# A nanobody on pyridoxamine 5'-phosphate oxidase

The surface covered by this nanobody belongs to pyridoxamine 5'-phosphate oxidase from Aquificota. It joins two stretches of the target, each part helix and part loop, and mixes hydrophobic side chains with acidic ones.

Target sequence, possibly a single domain: MLPKELFDLMRELSIFPAVLATVDAGGDMHQTFITWLYPIEQNLIRMALSSNSKSAQNMIQTQKASLFFFAPNTAIACYGSVRLVKERIESVKFPVNVFEMEVQKVENCLFPGGTVLGVVPFMHTGNLQKAAELDSLVLEALKG

Starting nanobody: EVQLVESGGGLVQAGGSLRLSCVASGITLGFYQMAWYRQPPGNERDWVATIVFGVTQYADSVKGRFTVSRDNAKNTLYLQMNSLEPEDTATYYCWDYKRNIWGQGTLVTVSS

The two are predicted to dock like this:
């Protein structure tokens, strides 16, 4: 299960930067940066991605994923099974899949003698108000 | 009700300094992404500075002169403006990313 402090922090923030790792049927790995994440429960994480992305295609094909999180005093990997729960978010003008990961394993990756000071800082570089509106629409869809 | 209220604006001579405050009510700021924007008379709002978890970024026009900071105990975002120039004359707004809300603004006038 997600640590309680991380779970609470993820729900407190609107978007949460993480690394998503996926595999295809041939065993080839893919990693990407995502921010559209929301933990429904400590063992249940929803995420949203473009339906055309390699990560979305991999998750449909192999139903496996890993999420890596950085937060204060935290570096952890979550592994689990994923399923497609929405093919599209109606309020969003382009195709976005919603996946749900059931967390099966949590691995503490923080080594003795070092710590992480915070979440990866992220800001939008374009129209900030439109970006915030889009994030809000996606987040609502992740919660429902 | 969630609100952002800017204060600390006023008339200052070129080369002077001013500190703006943005006080949040109805919400605890926490780690949220916050930003300062400014709107010069007759122009659009321009990005000035952003703070995310204590990491800061600045527009080139203010880098080295302006400093954004946050005091979570006072639920307040600050903008320290040094070496002010007439071109800094604008209404300054704070913006909260999470709720996509703006304050009402505080006017800064820099006289030559």
């Amino acid at each position: 299960m997600l640590p309680k402090e991380l779970f609470d922090l993820m729900r407190e923030l609107s978007i949460f930067p993480a690394v998503l790792a996926t595999v295809d049927a041939g065993g080839d790995m893919h990693q990407t940066f995502i921010t559209w994440l929301y933990p429904i429960e400590q063992n249940l994480i929803r995420m949203a991605l473009s339906s055309n992305s390699k990560s979305a295609q991999n998750m449909i094909q192999t139903q496996k994923a890993s999420l890596f999180f950085f937060a204060p005093n935290t570096a952890i990997a979550c592994y689990g099974s994923v399923r497609l729960v929405k093919e599209r978010i109606e309020s969003v003008k382009f195709p976005v899949n919603v996946f749900e990961m059931e967390v099966q394993k949590v691995e503490n990756c923080l080594f003795p003698g070092g710590t992480v000071l915070g979440v990866v800082p992220f800001m939008h570089t374009g129209n900030l108000q439109k970006a915030a509106e889009l994030d809000s629409l996606v987040l609502e869809a992740l919660k429902g | 009700e969630v609100q952002l209220v800017e204060s600390g604006g006023g008339l200052v001579q070129a080369g002077g300094s001013l500190r703006l405050s943005c006080v949040a009510s109805g919400i605890t700021l926490g780690f949220y992404q916050m930003a300062w924007y400014r709107q010069p008379p007759g122009n659009e709002r321009d990005w000035v500075a952003t703070i995310v978890f204590g990491v800061t970024q600045y527009a080139d026009s203010v880098k080295g002169r302006f400093t954004v900071s946050r005091d979570n105990a006072k639920n307040t975002l600050y903008l320290q403006m040094n070496s002010l120039e007439p071109e800094d004359t604008a209404t300054y707004y704070c913006w909260d990313y999470k709720r996509n809300i703006w304050g009402q603004g505080t006017l800064v006038t820099v006289s030559s």

Structures and outcomes alike come from computer predictions, with nothing measured in an experiment. Residues are numbered sequentially along each chain, without an antibody numbering scheme. Each trial mutates the working design, meaning the best nanobody so far, and is compared with it.

## The binding loops and their footprint

How does N100->D stack up against the starting design? In CDR3, N100 hydrogen-bonds to the backbone of target Q129 and rests on A132. It is predicted to fall far behind, with no reliable placement on the target. Aspartate keeps the shape of asparagine but cannot donate the same hydrogen bond, and its charge probably sits badly near target E133.

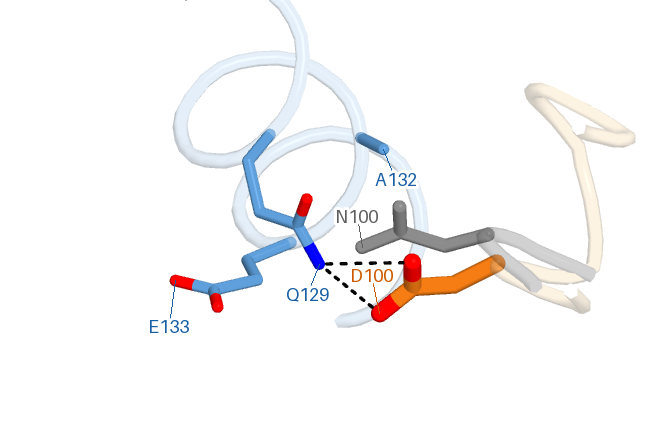
N100->D beside target Q129, A132 and E133, with the old side chain gray, the new one orange and target residues blue. In every panel, a dashed line is a polar contact in that particular model; the text goes by what most predictions agree on, which may be fewer bonds.

What do Y32->K and K98->N together do to binding strength? Y32, in CDR1, hydrogen-bonds to target E12 and lies against E12 and L13, while K98, in CDR3, bonds to the E12 backbone. Predicted strength drops sharply, and the complex becomes uncertain. Losing the ring over L13 or the reach of K98 could each be responsible.

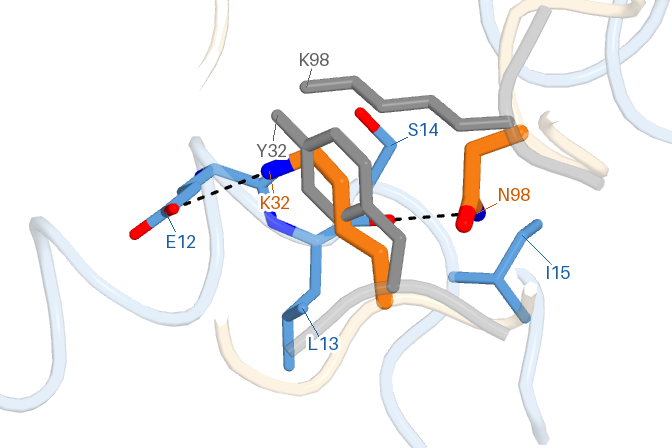
Y32->K and K98->N near target E12, L13, S14 and I15.

Is the combination of F31->W, F53->L and V55->I harmful or helpful? F31, in CDR1, only grazes target L13. In CDR2, F53 covers target L13 and V119, and V55 meets P121. Harmful, the prediction suggests, and no dependable arrangement emerges. All three stay hydrophobic, so the trouble may be shape, though no single mutation can be blamed.

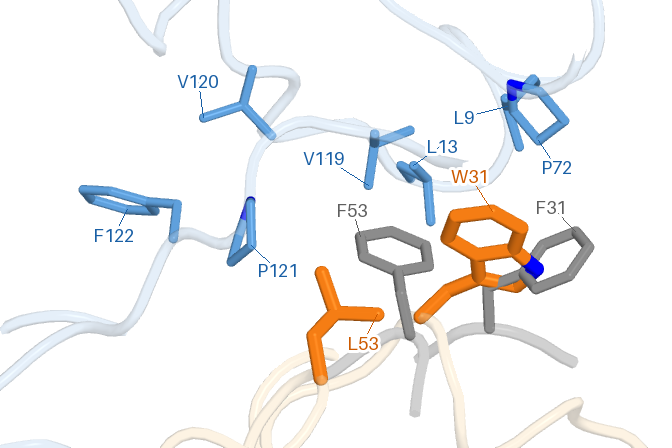
F53->L and F31->W with target L9, L13 and V119 through F122.

Where do Y32->F, V52->A and F53->I leave the nanobody? Y32 supplies the hydroxyl that bonds to target E12, V52 in CDR2 contacts P121, and F53 spans L13 and V119. The variant ranks far behind in predicted binding and has no clear docking position. Each mutation trims something away, so the lost hydrogen bond and thinner hydrophobic packing may both contribute.

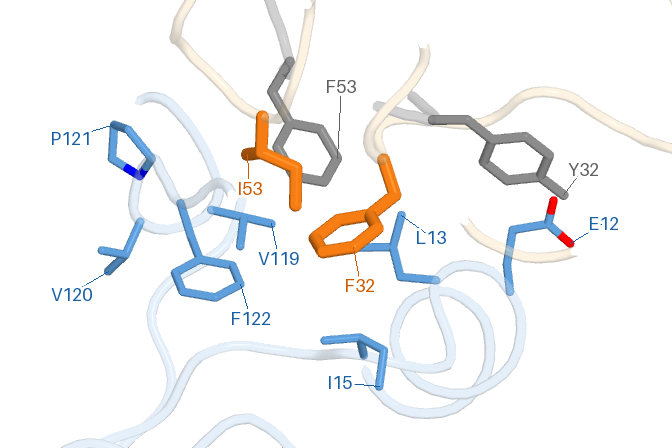
Y32->F and F53->I near target E12, L13, I15 and V119 through F122.

## CDR1, CDR3 and the target helices

How does L29->T affect binding strength? L29, in CDR1, has no consistent contact with the target. Predicted strength increases, and T29 enters the working design.

T29 itself just brushes target E12, but contacts shift elsewhere. Nanobody Y37 gains a hydrogen bond to Q129, W95 packs against Q129, and Y97 bonds to H124. Meanwhile, nanobody Q33 and W47 lose their packing on M123, and Y37 leaves L128. The benefit is probably indirect, perhaps from a change in how CDR1 sits.

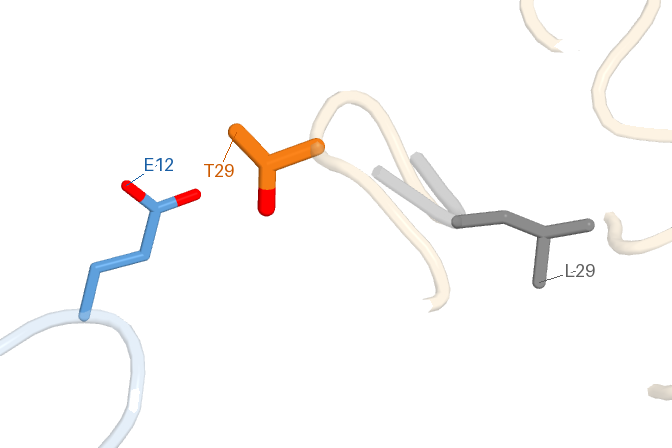
L29->T near target E12, with the old binder laid onto the new pose.

Does W95->I help or harm? W95, in CDR3, lies across L128, Q129 and A132 on a target helix. It appears very harmful, leaving no trustworthy model of the complex. Isoleucine is hydrophobic too, but probably cannot span neighbouring helical turns as the broad tryptophan ring does.

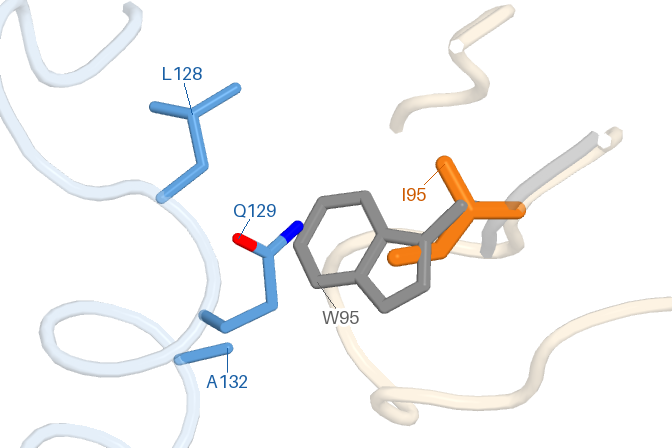
W95->I beside target L128, Q129 and A132, with the variant laid onto the earlier design's pose.

How does a variant with G30->F, Q33->R and Q57->R compare with the working design? In CDR1, G30 skims target E12 and Q33 skims F122 and M123, while Q57 in CDR2 packs against M123. It comes out ahead in the prediction, and all three mutations are kept.

R33 now rests against target I15 and hydrogen-bonds to its backbone, and nanobody Y97 also packs on I15. F30 still only grazes E12, and R57 maintains the M123 contact. Arginine's reach at position 33 is a plausible source of the gain, but this trial cannot divide the credit.

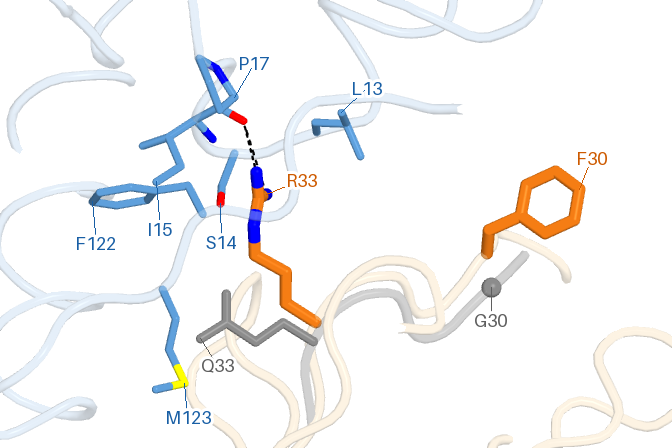
Q33->R and G30->F with target L13, S14, I15, P17, F122 and M123.

What is the impact of Y97->E on binding strength? Y97, in CDR3, sits among target I15, H124, A132 and D135 and hydrogen-bonds to D135. Computed strength falls steeply, and the nanobody finds no convincing position. Glutamate removes the ring and brings a negative charge toward D135, likely replacing a hydrogen bond with repulsion.

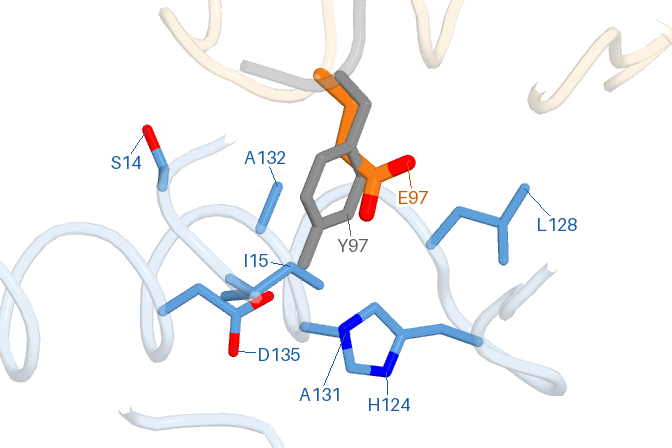
Y97->E amid target S14, I15, H124, L128, A131, A132 and D135.

## The loop around P121 and M123

Are V55->L and R57->W harmful or helpful as a pair? These CDR2 residues contact target P121 and M123, respectively. Harmful, according to the prediction. L55 and W57 keep the same partners, so the added bulk finds nothing new, and the contacts alone do not explain the decline.

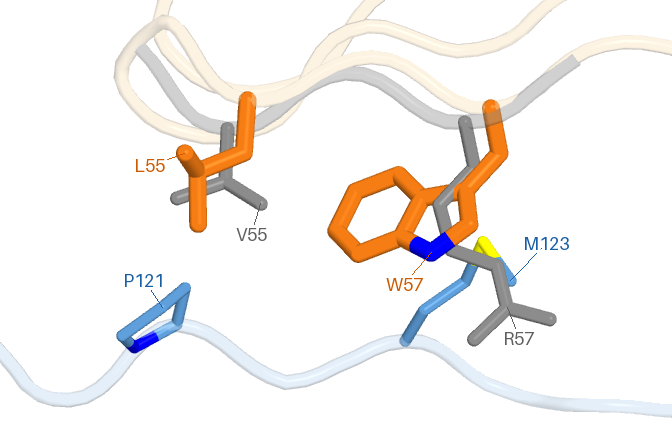
V55->L and R57->W against target P121 and M123.

How does R33->V measure up to the working design? R33 lies against target I15 and bonds to its backbone. The variant is predicted to trail far behind, with its placement unresolved. Valine is short and has no side-chain hydrogen-bond donor, so it probably loses both the reach and the bond.

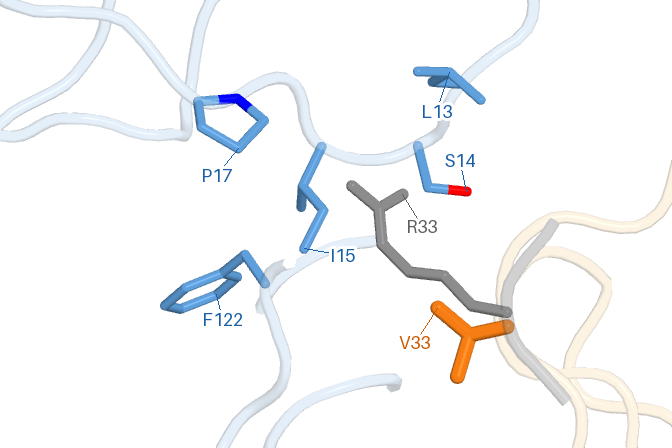
R33->V near target L13, S14, I15, P17 and F122.

What does R57->W do to binding strength on its own? R57 rests against target M123. Predicted strength decreases. W57 still meets M123, while nanobody Y97 trades its contact with I15 for one with A131, hinting that the rigid ring shifts the fit. This mutation could account for the earlier paired result, leaving the effect of V55->L open.

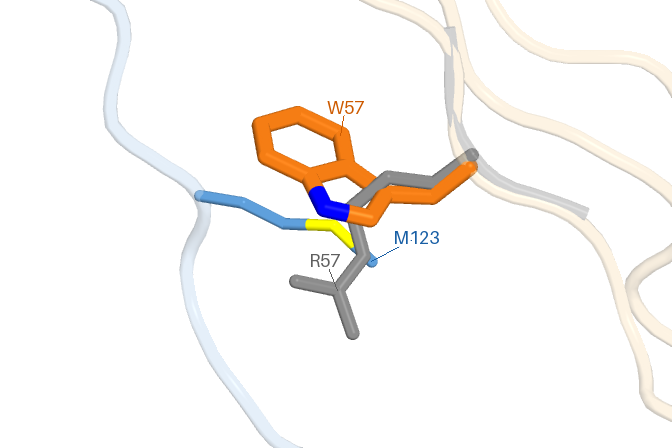
R57->W beside target M123.

Do T29->Y and V52->Y help or harm? T29 has no lasting target contact, whereas V52 sits against target P121 and M123. They look very harmful in the prediction, which yields no credible bound structure. Tyrosine may be too large for the space at position 52, although a disturbance of CDR1 by Y29 is also possible.

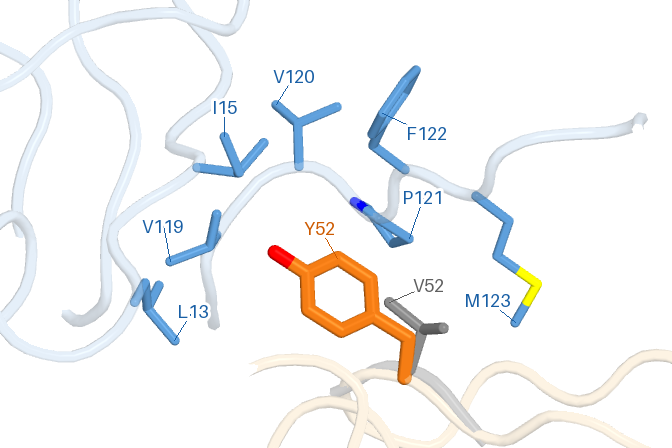
V52->Y with target L13, I15 and V119 through M123.

How do T29->A and T50->D fare against the working design? T29 lacks a steady partner, and T50, in CDR2, packs against target M123. The pair moves ahead in predicted binding, and both mutations are carried forward.

A29 makes no steady contact, and D50 only brushes target M123 and L128. Yet nanobody R57 gains a hydrogen bond to the H124 backbone, and Y97 gains packing on S14 and M123. One possibility is that the negative D50 helps position the nanobody's nearby arginines, though this trial does not separate the two mutations.

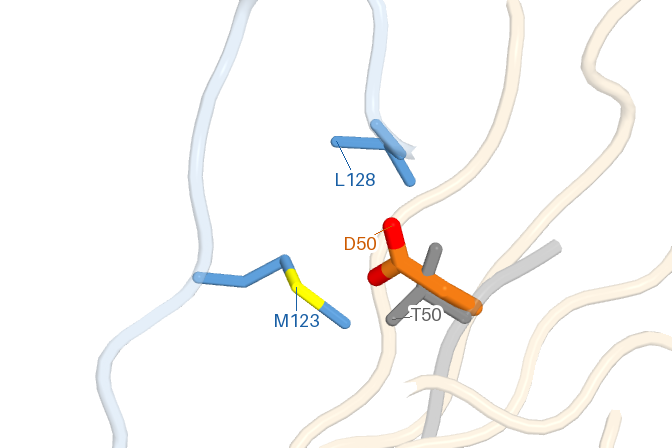
T50->D near target M123 and L128.

What effect does R57->Q have on binding strength? R57 now both lies against target M123 and bonds to the H124 backbone. Predicted strength decreases greatly, and the docking becomes unreliable. The shorter glutamine may fail to reach H124, or may leave the charge of nanobody D50 unbalanced. The starting design accommodates Q57, so the need for arginine seems to depend on its neighbours.

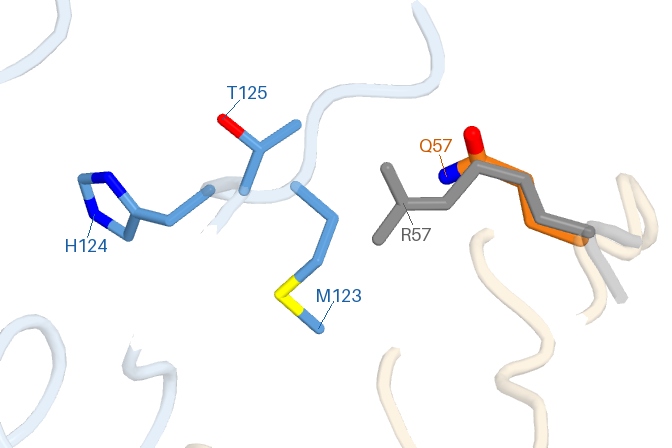
R57->Q beside target M123, H124 and T125.

## The hydrophobic patch and its edge at E12

Is the set R33->Q, V52->I and F53->D helpful or harmful? R33 here bonds to the backbones of target I15 and F122 and contacts M123. V52 meets P121 and M123, and F53 covers L13, V119 and P121. Very harmful, the prediction indicates, with no well-defined complex. Aspartate on a hydrophobic patch and the loss of arginine's bonds are both plausible causes, and the role of I52 is unknown.

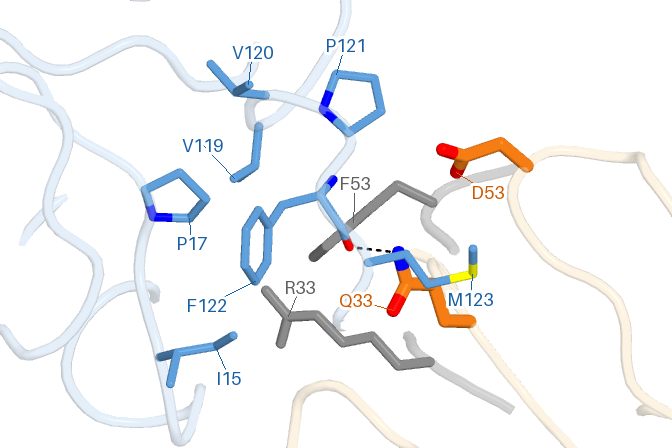
R33->Q and F53->D with target I15, P17 and V119 through M123.

Where does a variant with F30->W, F53->Y and Y97->V rank? F30 now packs against target E12, and F53 occupies the hydrophobic patch. Y97 contacts target S14, I15, M123 and A132 and bonds to D135. Predicted binding is far behind that of the working design, and the orientation is uncertain. Valine probably cannot replace Y97 as a bridge between the target's two stretches, but the enlarged side chains at 30 and 53 may also contribute.

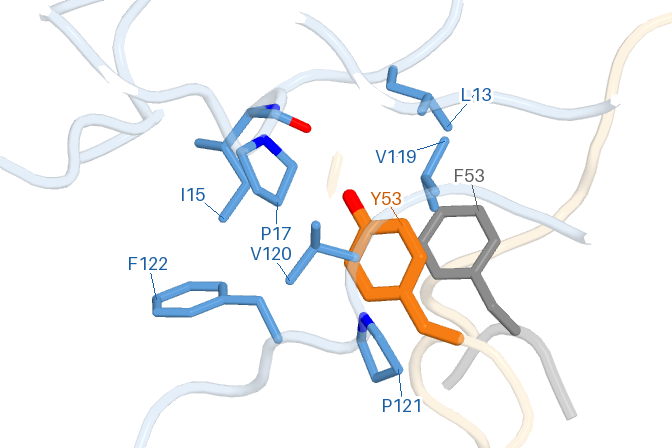
F53->Y near target L13, I15, P17 and V119 through F122.

How do F30->Y and R33->P change binding strength? F30 leans on target E12, and R33 ties into the backbone at I15 and F122. Computed strength drops heavily, and no secure fit is found. Proline cannot make arginine's hydrogen bonds and may distort the nanobody backbone. That would agree with the valine result at 33, although Y30 is not tested alone.

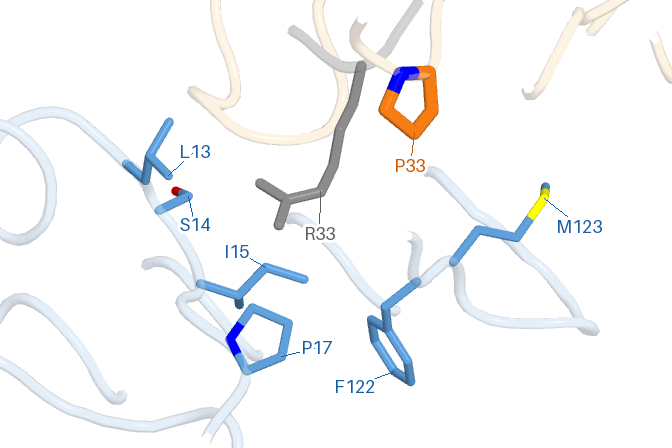
R33->P with target L13, S14, I15, P17, F122 and M123.

Is A29->T harmful or helpful? A29 has no persistent target contact. Neither, apparently: predicted binding is about level, and the working design keeps A29. T29 only skims target E12. Since either small residue serves, the earlier gain from T29->A with T50->D most likely comes from D50.

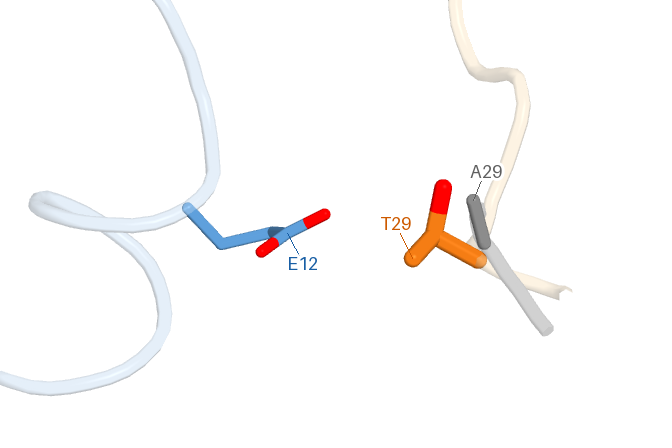
A29->T near target E12.

## The whole interface

The best design overall carries L29->A, G30->F, Q33->R, T50->D and Q57->R. Its interface is modelled with confidence, and its predicted binding is far better than that of the starting nanobody.

Final sequence: EVQLVESGGGLVQAGGSLRLSCVASGITAFFYRMAWYRQPPGNERDWVADIVFGVTRYADSVKGRFTVSRDNAKNTLYLQMNSLEPEDTATYYCWDYKRNIWGQGTLVTVSS

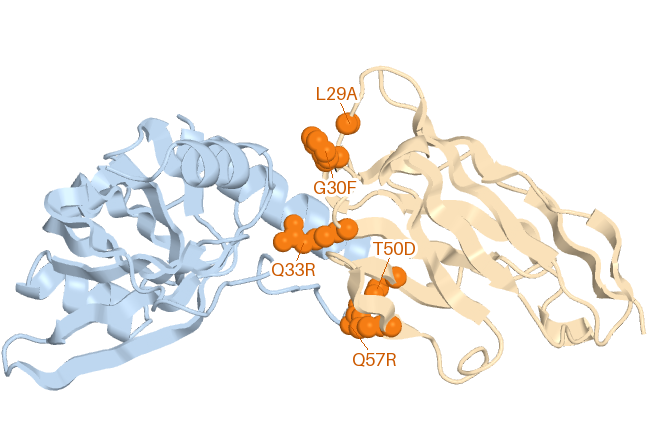
The whole final complex, with the target pale blue, the binder pale orange and side chains that differ from the start as orange spheres.

Along the target helix from L128 to D135, the predictions favor broad aromatic side chains. Nanobody W95 covers L128, Q129 and A132, while Y97 bridges to I15 and M123 and donates a hydrogen bond to D135. Neutral N100 sits on A132, and framework residues Y37 and W102 meet Q129.

At the target loops, they favor long, positively charged hydrogen-bond donors: R33 for the I15 and F122 backbone, and R57 for the H124 backbone, with D50 apparently in support. The target's L13, V119 and P121 patch takes hydrophobic F53, V52 and V55, while F30, Y32 and K98 surround E12. These last two groups are changed only in combinations, so their individual preferences are less certain. Position 29 does best with a small residue.

The predictions argue against negative charge at nanobody positions 97 and 100, against isoleucine in place of W95, and against replacing either arginine. Acidity is not unwelcome everywhere, as D50 shows, but it appears poorly tolerated facing the target's acidic helix.